# Reshaping an antibody's interface with a bacterial protein-tyrosine-phosphatase

The surface covered by this antibody Fv was a patch of loops and helices on a protein-tyrosine-phosphatase from Pseudomonadota. One target loop presented a tyrosine and an arginine side by side, mainly to the heavy chain. The light chain lay across neighboring loops and a helical stretch rich in charged residues and histidines.

Target sequence: MFDSVLVVCAGNICRSPTGEYVLKQKLEGKNIKVSSAGLTALEGKPADATAKQIAQANGVNMDAHQGRQLTSALVAQNSVILVMEERHLNDVHAHYPEARGKTFLLGKWINNAEIPDPYRQSQEAFEHVYTLIDSACSAWQKYL

Starting Fv: VH: QVQLQESGPGLVKPSETLSLTCTVSGFSVTSYGLHWVRQAPGKGLEWLGVIDASGTTNYNTPFTSRLTISVDTSKNQFSLKLSSVTAADTAVYYCARLDDYYFDHWGQGTLVTVSS VL: EIVLTQSPDFQSVTPKEKVTITCRASQSLFYMLHWYQQKPDQSPKLLIKHATESVSGIPSRFSGSGSGTDFTLTINSLEAEDAATYYCQQDTGGKVTFGQGTKLEIK

Predicted starting complex, target first:
């Protein structure tokens, strides 16, 4: 039984905050903590403005988010780590060997889909990414 | 086929405004982050700034008071204006497209000389 | 601001030798470091993306390694056409920076 989930992307402003807040909403009523961090995080920065706008349009409020750097302490404190891309998985394993066996793609249950980074791209790109994250989080519900 | 092409005057007088246009084809100016990068003769690459697909700009710190990057969606172009130029602004100016945190396409570059 | 420091600034090289160029970042980039080649009077050309990933149309003698703060571009059997200036670049969601460049010349 997992009790804590850490969602990880590069900057912790576009994809992993969306994953955190969408997964929190889908796991409401379960005793599971969800948080997020970045590999090269923009410390203290809010979620991307376009990401917030798209999430808000889908009933998800990310206004409280602040970017934070992934650390060994965060890896140790979480029973599951969910990343966006295969290269994130490889980097987490290389830098945090203790994360082996508990790190997975967020898209694992949607055919191992990687979730592309919409950084500086159009609203349409952010909408596509939101849809992928929402589907991935829905598919994770039965395993958490 | 993705292409970017810089255009504008090759000579600008000191204290005037340097103005360049990048014409893009093979993609929309509203789909990617679009950047200006310059290179003084014999020197390295210097990032000037970006306008992203939402129209938000971010400028390199030394240029925040002098630089304006804007988009003309009807012409599929974006532009640079750099005010109050000096000889230190003499450089080759490149426009470039960013995808997934790296520049996948660059213009040919245009030399702008600031001289009396 | 993230500073990228390349080493060496200049290197005179012999064809068929293995050449390494390093890029050190002032803070961790994990994989988010990219390499470009610029020949005289040309635009930069992407060689390696995300530290280690190959780019279509780039000769296999070019490879990238490293993560975090220390990155290396390797040319495994230098050819005369590889005489150029090489730059590393980062963008981690803020402002873009380049290394100062490494110029390779043929002996």
């Amino acid at each position: 039984m997992f009790d804590s989930v850490l969602v990880v992307c590069a900057g912790n402003i576009c994809r992993s905050p969306t994953g955190e807040y969408v997964l929190k909403q889908k796991l409401e009523g379960k005793n599971i903590k969800v948080s997020s961090a970045g590999l090269t995080a923009l410390e203290g920065k809010p979620a991307d403005a376009t990401a917030k706008q798209i999430a808000q349009a889908n009933g998800v409020n990310m206004d409280a988010h602040q970017g934070r750097q992934l650390t060994s302490a965060l890896v140790a404190q979480n029973s599951v780590i969910l990343v966006m891309e295969e290269r994130h998985l490889n980097d987490v394993h290389a830098h945090y060997p203790e994360a082996r066996g508990k790190t997975f793609l967020l898209g694992k249950w949607i055919n191992n889909a990687e979730i592309p980074d919409p950084y500086r791209q159009s609203q349409e790109a952010f909408e596509h990414v939101y849809t992928l994250i929402d589907s991935a989080c829905s598919a994770w519900q039965k395993y958490l | 086929q993705v292409q970017l092409q810089e255009s504008g005057p090759g000579l600008v007088k000191p204290s005037e405004t340097l103005s360049l246009t990048c014409t893009v084809s093979g993609f929309s100016v509203t789909s990617y982050g679009l950047h200006w990068v310059r290179q003084a003769p014999g020197k390295g690459l210097e990032w000037l700034g970006v306008i992203d697909a939402s129209g938000t700009t971010n400028y390199n710190t030394p240029f925040t008071s002098r630089l304006t990057i804007s988009v003309d969606t009807s012409k599929n172009q974006f532009s640079l204006k750099l005010s109050s130029v000096t000889a230190a602004d003499t450089a080759v100016y490149y426009c470039a497209r960013l995808d997934d945190y790296y520049f996948d396409h660059w213009g040919q570059g245009t030399l702008v000389t600031v001289s009396s | 601001e993230i500073v990228l420091t390349q080493s060496p600034d200049f290197q005179s090289v012999t064809p068929k030798e293995k050449v390494t160029i390093t890029c050190r970042a002032s803070q961790s980039l994990f994989y988010m470091l990219h390499w470009y080649q610029q020949k005289p009077d040309q635009s930069p050309k992407l060689l390696i993306k995300h530290a280690t990933e190959s780019v279509s149309g780039i000769p296999s003698r070019f490879s990238g390694s490293g993560s975090g703060t220390d990155f290396t571009l390797t040319i495994n059997s230098l050819e005369a056409e590889d005489a150029a200036t090489y730059y590393c670049q980062q963008d981690t969601g803020g402002k873009v920076t380049f290394g100062q460049g490494t110029k390779l010349e043929i002996k």

Residues are numbered sequentially along each chain, not by an antibody scheme. Every structure here was modeled, and every verdict on binding is a prediction drawn from the modeled interface, not a measurement. Each step was compared with the parent, the best design up to that point.

## Light-chain CDR3 and the target's Thr40 loop

Step 1 made the light-chain swap p.Gly93Lys, where glycine had only grazed target Leu42, Tyr119 and Arg120. Predicted binding was improved, and this design became the parent. The lysine lay against target Thr40 and Ala41 and hydrogen-bonded to the Ala41 backbone. That new hold probably outweighed the contacts with target Tyr119 lost by heavy-chain Leu98 and light-chain Asp91.

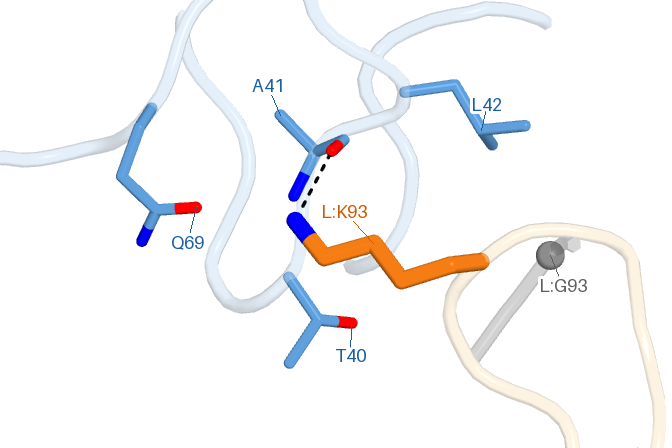
Light-chain p.Gly93Lys, with the old residue in gray laid onto the new pose, the new side chain in orange, and target Thr40, Ala41, Leu42 and Gln69 in blue. Each close-up shows one of several predicted models, with close polar atoms joined by dashes; the description keeps to bonds found in a majority of the models.

## Heavy-chain CDR2 and target Arg120

Step 2 tried heavy-chain p.Asp52Gln, replacing an aspartate that rested against target Arg120 and formed a salt bridge with it. Computed binding went down, so the aspartate stayed. Glutamine still touched the arginine and hydrogen-bonded to it, but a neutral amide was probably a poorer partner, even though light-chain Asp91 picked up a salt bridge to the same arginine.

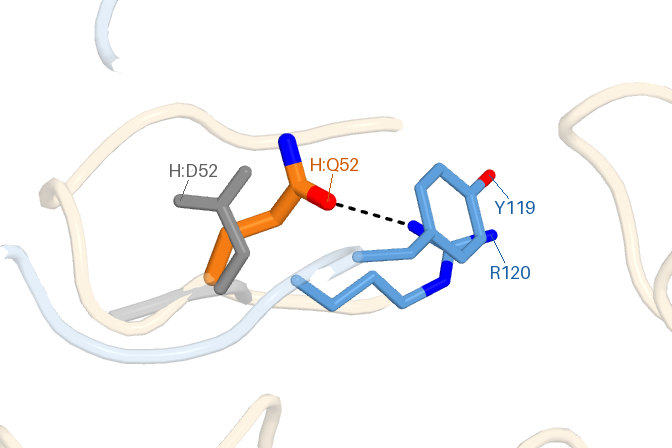
Heavy-chain p.Asp52Gln beside target Tyr119 and Arg120.

In step 3, heavy-chain p.Asn58Ile changed a residue at the fringe of target Arg120. The variant was a poorer predicted binder and was dropped. Isoleucine made equally little contact, so the contacts did not explain the loss.

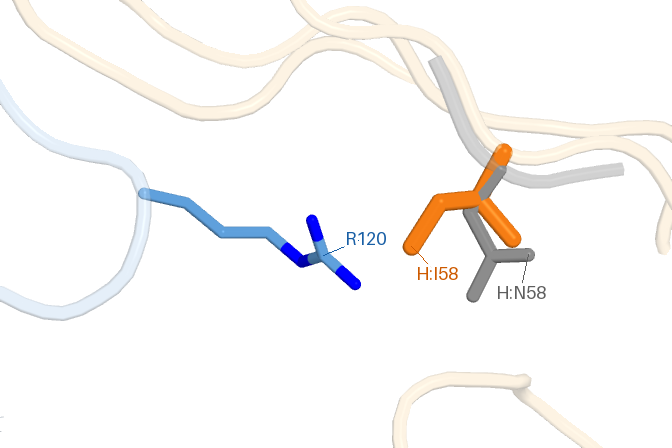
Heavy-chain p.Asn58Ile with target Arg120.

Step 4, heavy-chain p.Val50Asp, put an acid where valine had pressed against target Arg120. Predicted binding was far weaker, and valine was retained. The complex could not be modeled reliably, leaving the new contacts unknown. Burying a carboxylate in a snug nonpolar spot may have cost more than the nearby arginine could repay.

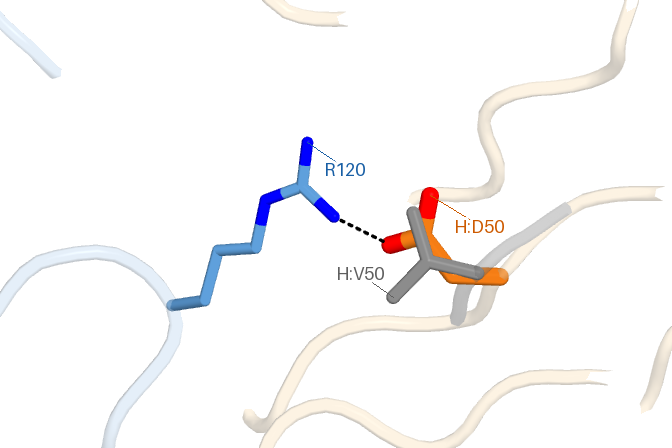
Heavy-chain p.Val50Asp with target Arg120.

Step 5 returned to the asparagine that skimmed target Arg120, with heavy-chain p.Asn58Glu. The swap was computed to be favorable and was carried forward. Glutamate also made only glancing contact. Attraction to the arginine's positive charge, which needs no direct touch, could explain why glutamate helped where isoleucine had not.

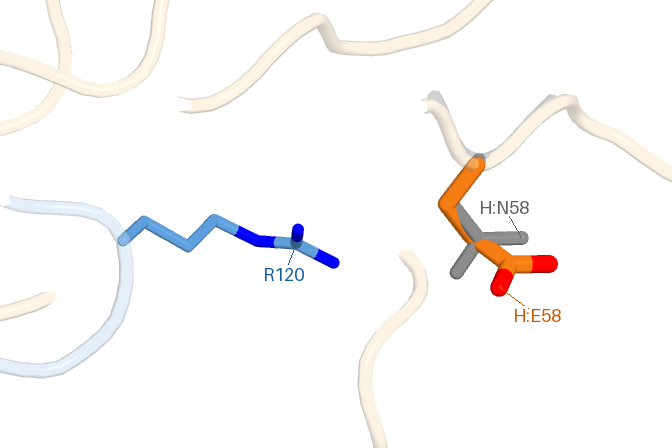
Heavy-chain p.Asn58Glu with target Arg120.

## The two CDR3 loops

In step 6, light-chain p.Thr92Ser removed a methyl group from a residue nestled against target Thr40. Predicted binding was essentially unchanged, and the parent stood. Serine kept that contact and added a backbone hydrogen bond with Thr40, while light-chain Lys93 gained one to target Gln69. These extra bonds brought no evident benefit.

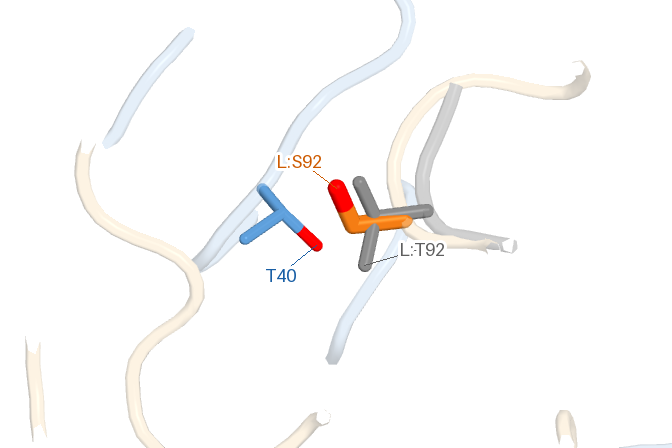
Light-chain p.Thr92Ser beside target Thr40.

Step 7 introduced heavy-chain p.Leu98Glu, at a leucine that no longer had any consistent contact with the target. Computed binding went up, giving a new parent. The glutamate formed a salt bridge with target Arg120, as did light-chain Asp91, while heavy-chain Asp52 lost its own. The rearranged acids probably complemented the arginine better overall.

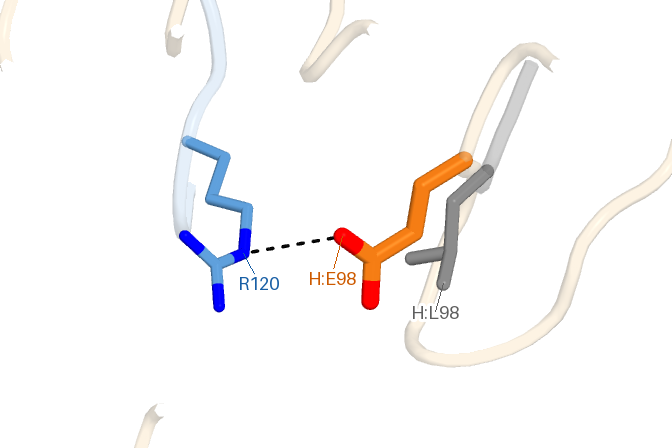
Heavy-chain p.Leu98Glu with target Arg120.

## Around the target's Arg87 helix

Step 8 combined heavy-chain p.Asp99Asn with light-chain p.Phe30Ser + p.Met32Leu + p.Thr52Ser. The aspartate had hydrogen-bonded to target Gln121, and the phenylalanine had covered target Leu39, Asp91 and His95. The methionine had leaned on target Ala10, while the threonine had no lasting contact. Predicted binding was stronger, and all four swaps were kept.

Light-chain Ser30 now hydrogen-bonded to target Asp91, which light-chain Tyr31 ceased to lie against. Heavy-chain Asn99 and light-chain Leu32 only brushed the target, and light-chain Ser52 stayed clear. A small polar residue may have suited the acidic spot better than an aromatic ring, but no single swap could be credited.

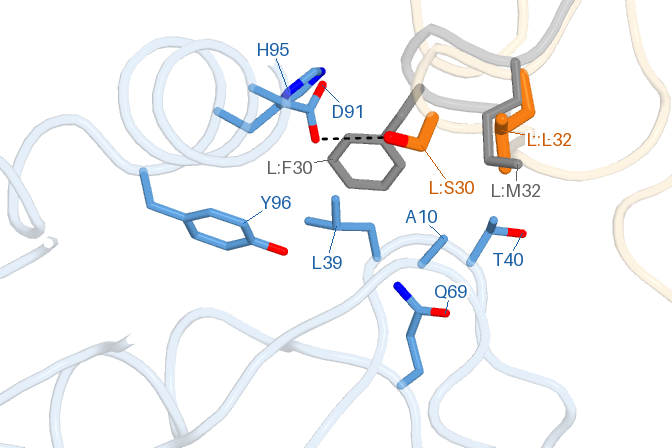
Light-chain p.Phe30Ser + p.Met32Leu among target residues including Ala10, Leu39, Thr40, Asp91 and His95.

Step 9 reversed a charge with heavy-chain p.Asp100Arg. The aspartate had formed a salt bridge with target Arg87 while sitting near the like-charged target Asp117. Predicted binding was reduced, and the swap was discarded. The new arginine scarcely reached target Asp117 or Gln121, and light-chain His50 lost its hydrogen bond to target Arg87. Replacing that residue's acidic partner with another positive charge was the likely cost.

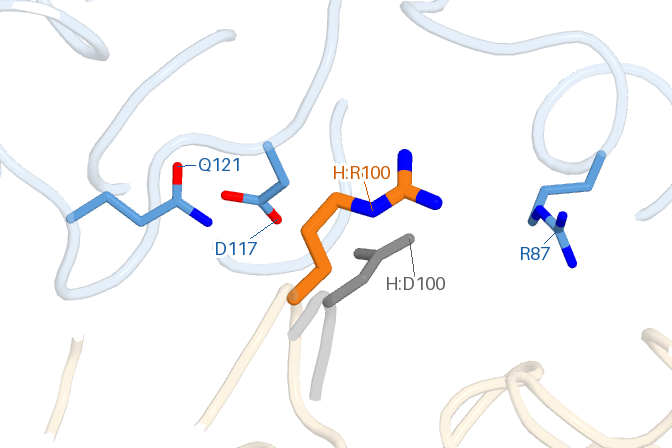
Heavy-chain p.Asp100Arg with target Arg87, Asp117 and Gln121.

## Heavy-chain CDR1 and light-chain CDR3

Step 10 made heavy-chain p.Thr30Ser, at a threonine in faint contact with target Ser122. Computed binding held level, so the parent remained. Serine was just as peripheral, suggesting that the methyl group contributed little.

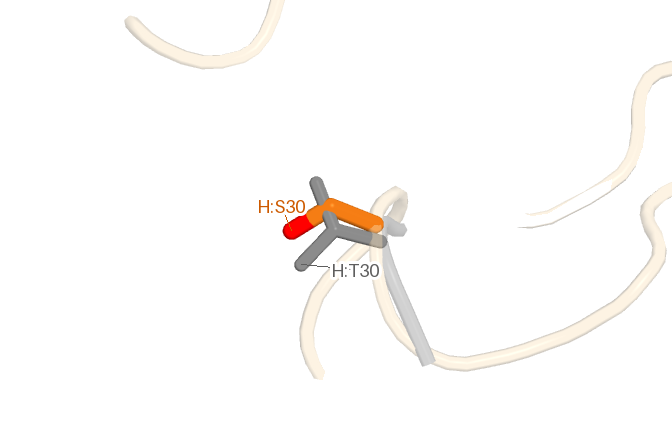
Heavy-chain p.Thr30Ser, with no target residue close enough to draw.

Step 11, light-chain p.Lys93Gly, restored the original glycine in place of the lysine that bonded to the backbone of target Ala41. The reversion was computed to be unfavorable, and lysine stayed. Glycine made a backbone hydrogen bond with target Tyr119, which apparently could not replace the lysine's reach to Ala41. This agreed with step 1 despite the intervening swaps.

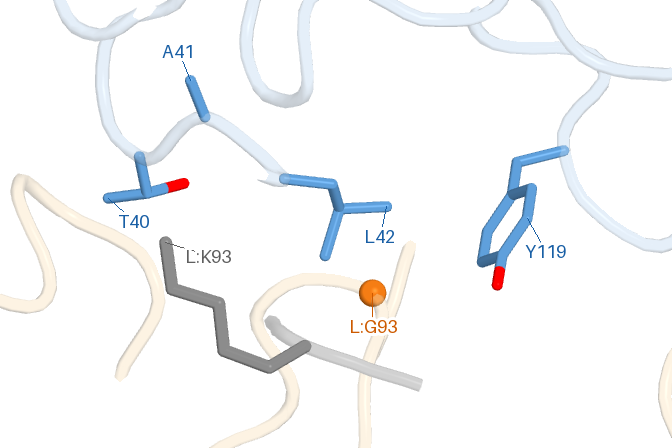
Light-chain p.Lys93Gly with target Thr40, Ala41, Leu42 and Tyr119.

In step 12, heavy-chain p.Thr30Val exchanged a hydroxyl for a methyl on the threonine near target Ser122. Predicted binding was about the same, and the swap was not adopted. Valine also hardly met Ser122, so this position seemed too remote to distinguish among these small side chains.

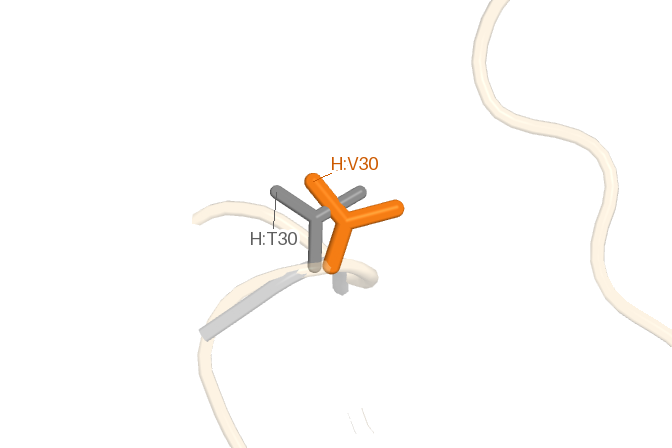
Heavy-chain p.Thr30Val, with no target residue within drawing range.

## Heavy-chain CDR3 and the light-chain loops

Step 13 tested heavy-chain p.Tyr101Asn. The tyrosine had lain against target Asp117 and Tyr119 and hydrogen-bonded to Asp117. Computed binding showed no clear change, and the parent kept its tyrosine. Asparagine made no persistent contact, so the contacts did not explain why the swap was tolerated.

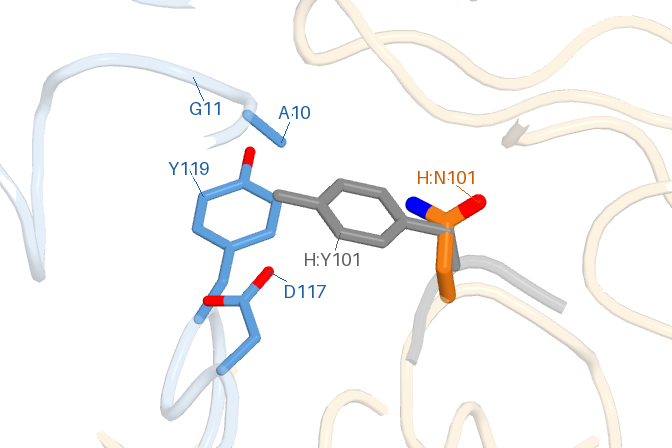
Heavy-chain p.Tyr101Asn with target Ala10, Gly11, Asp117 and Tyr119.

Step 14 applied light-chain p.Leu29Tyr + p.Tyr31Ser + p.Glu53Leu + p.Gly94Gln. The leucine had grazed target Thr40, and the tyrosine had rested on target Arg87 and His88, hydrogen-bonding to the latter. The glutamate had formed a salt bridge with target Arg87, and the glycine backbone had bonded to target Arg120. The result was a much poorer predicted binder and was set aside.

In the light chain, Tyr29 settled against target Thr40, and Ser31 bonded to target Asp91. Light-chain Gln94 kept the backbone bond and reached target Leu42 and Tyr119. However, light-chain Leu53 found no partner, and light-chain Ser30 and Lys93 lost their hydrogen bonds. Stripping contacts from target Arg87 plausibly hurt, although the swaps were not tested separately.

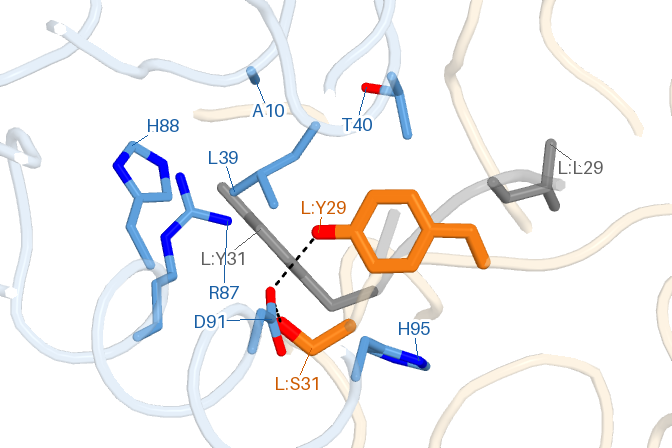
Light-chain p.Leu29Tyr + p.Tyr31Ser among target residues including Thr40, Arg87, His88 and Asp91.

## The whole interface

The best design was the parent from step 8, with a confidently modeled interface and far stronger predicted binding than the start. It carried heavy-chain p.Asn58Glu + p.Leu98Glu + p.Asp99Asn and light-chain p.Phe30Ser + p.Met32Leu + p.Thr52Ser + p.Gly93Lys.

Final Fv: VH: QVQLQESGPGLVKPSETLSLTCTVSGFSVTSYGLHWVRQAPGKGLEWLGVIDASGTTEYNTPFTSRLTISVDTSKNQFSLKLSSVTAADTAVYYCARENDYYFDHWGQGTLVTVSS VL: EIVLTQSPDFQSVTPKEKVTITCRASQSLSYLLHWYQQKPDQSPKLLIKHASESVSGIPSRFSGSGSGTDFTLTINSLEAEDAATYYCQQDTKGKVTFGQGTKLEIK

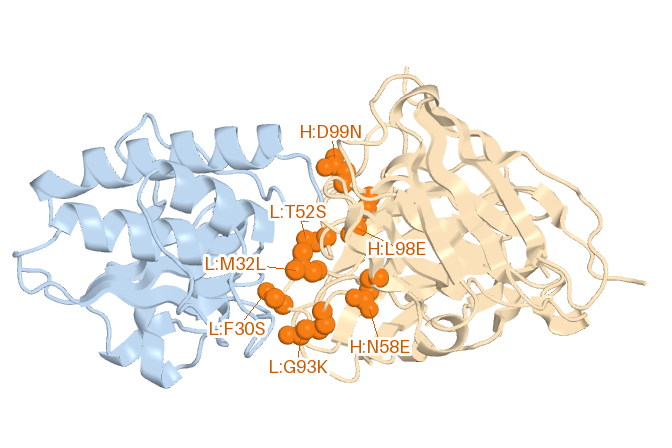
The final complex, with the target in pale blue, the antibody in pale orange, and side chains that differ from the start as orange spheres.

The predictions favored acidic partners for two target arginines. Target Arg120 was best served by glutamates at heavy-chain 58 and 98, aspartates at heavy-chain 52 and light-chain 91, and nonpolar support from heavy-chain Val50. Backbone bonds from heavy-chain Ala53 and light-chain Gly94 completed that site. Target Arg87 paired with heavy-chain Asp100 and light-chain Glu53, flanked by light-chain Tyr31 and His50.

Elsewhere, the predictions favored a lysine at light-chain 93, long enough to reach the target Ala41 backbone. Serine at light-chain 30 was supported only as part of a group, while heavy-chain 30 and 101 and light-chain 92 tolerated the swaps tried. The models argued against aspartate at heavy-chain 50, glutamine at heavy-chain 52, isoleucine at heavy-chain 58, glycine at light-chain 93, and changes that deprived target Arg87 of its partners.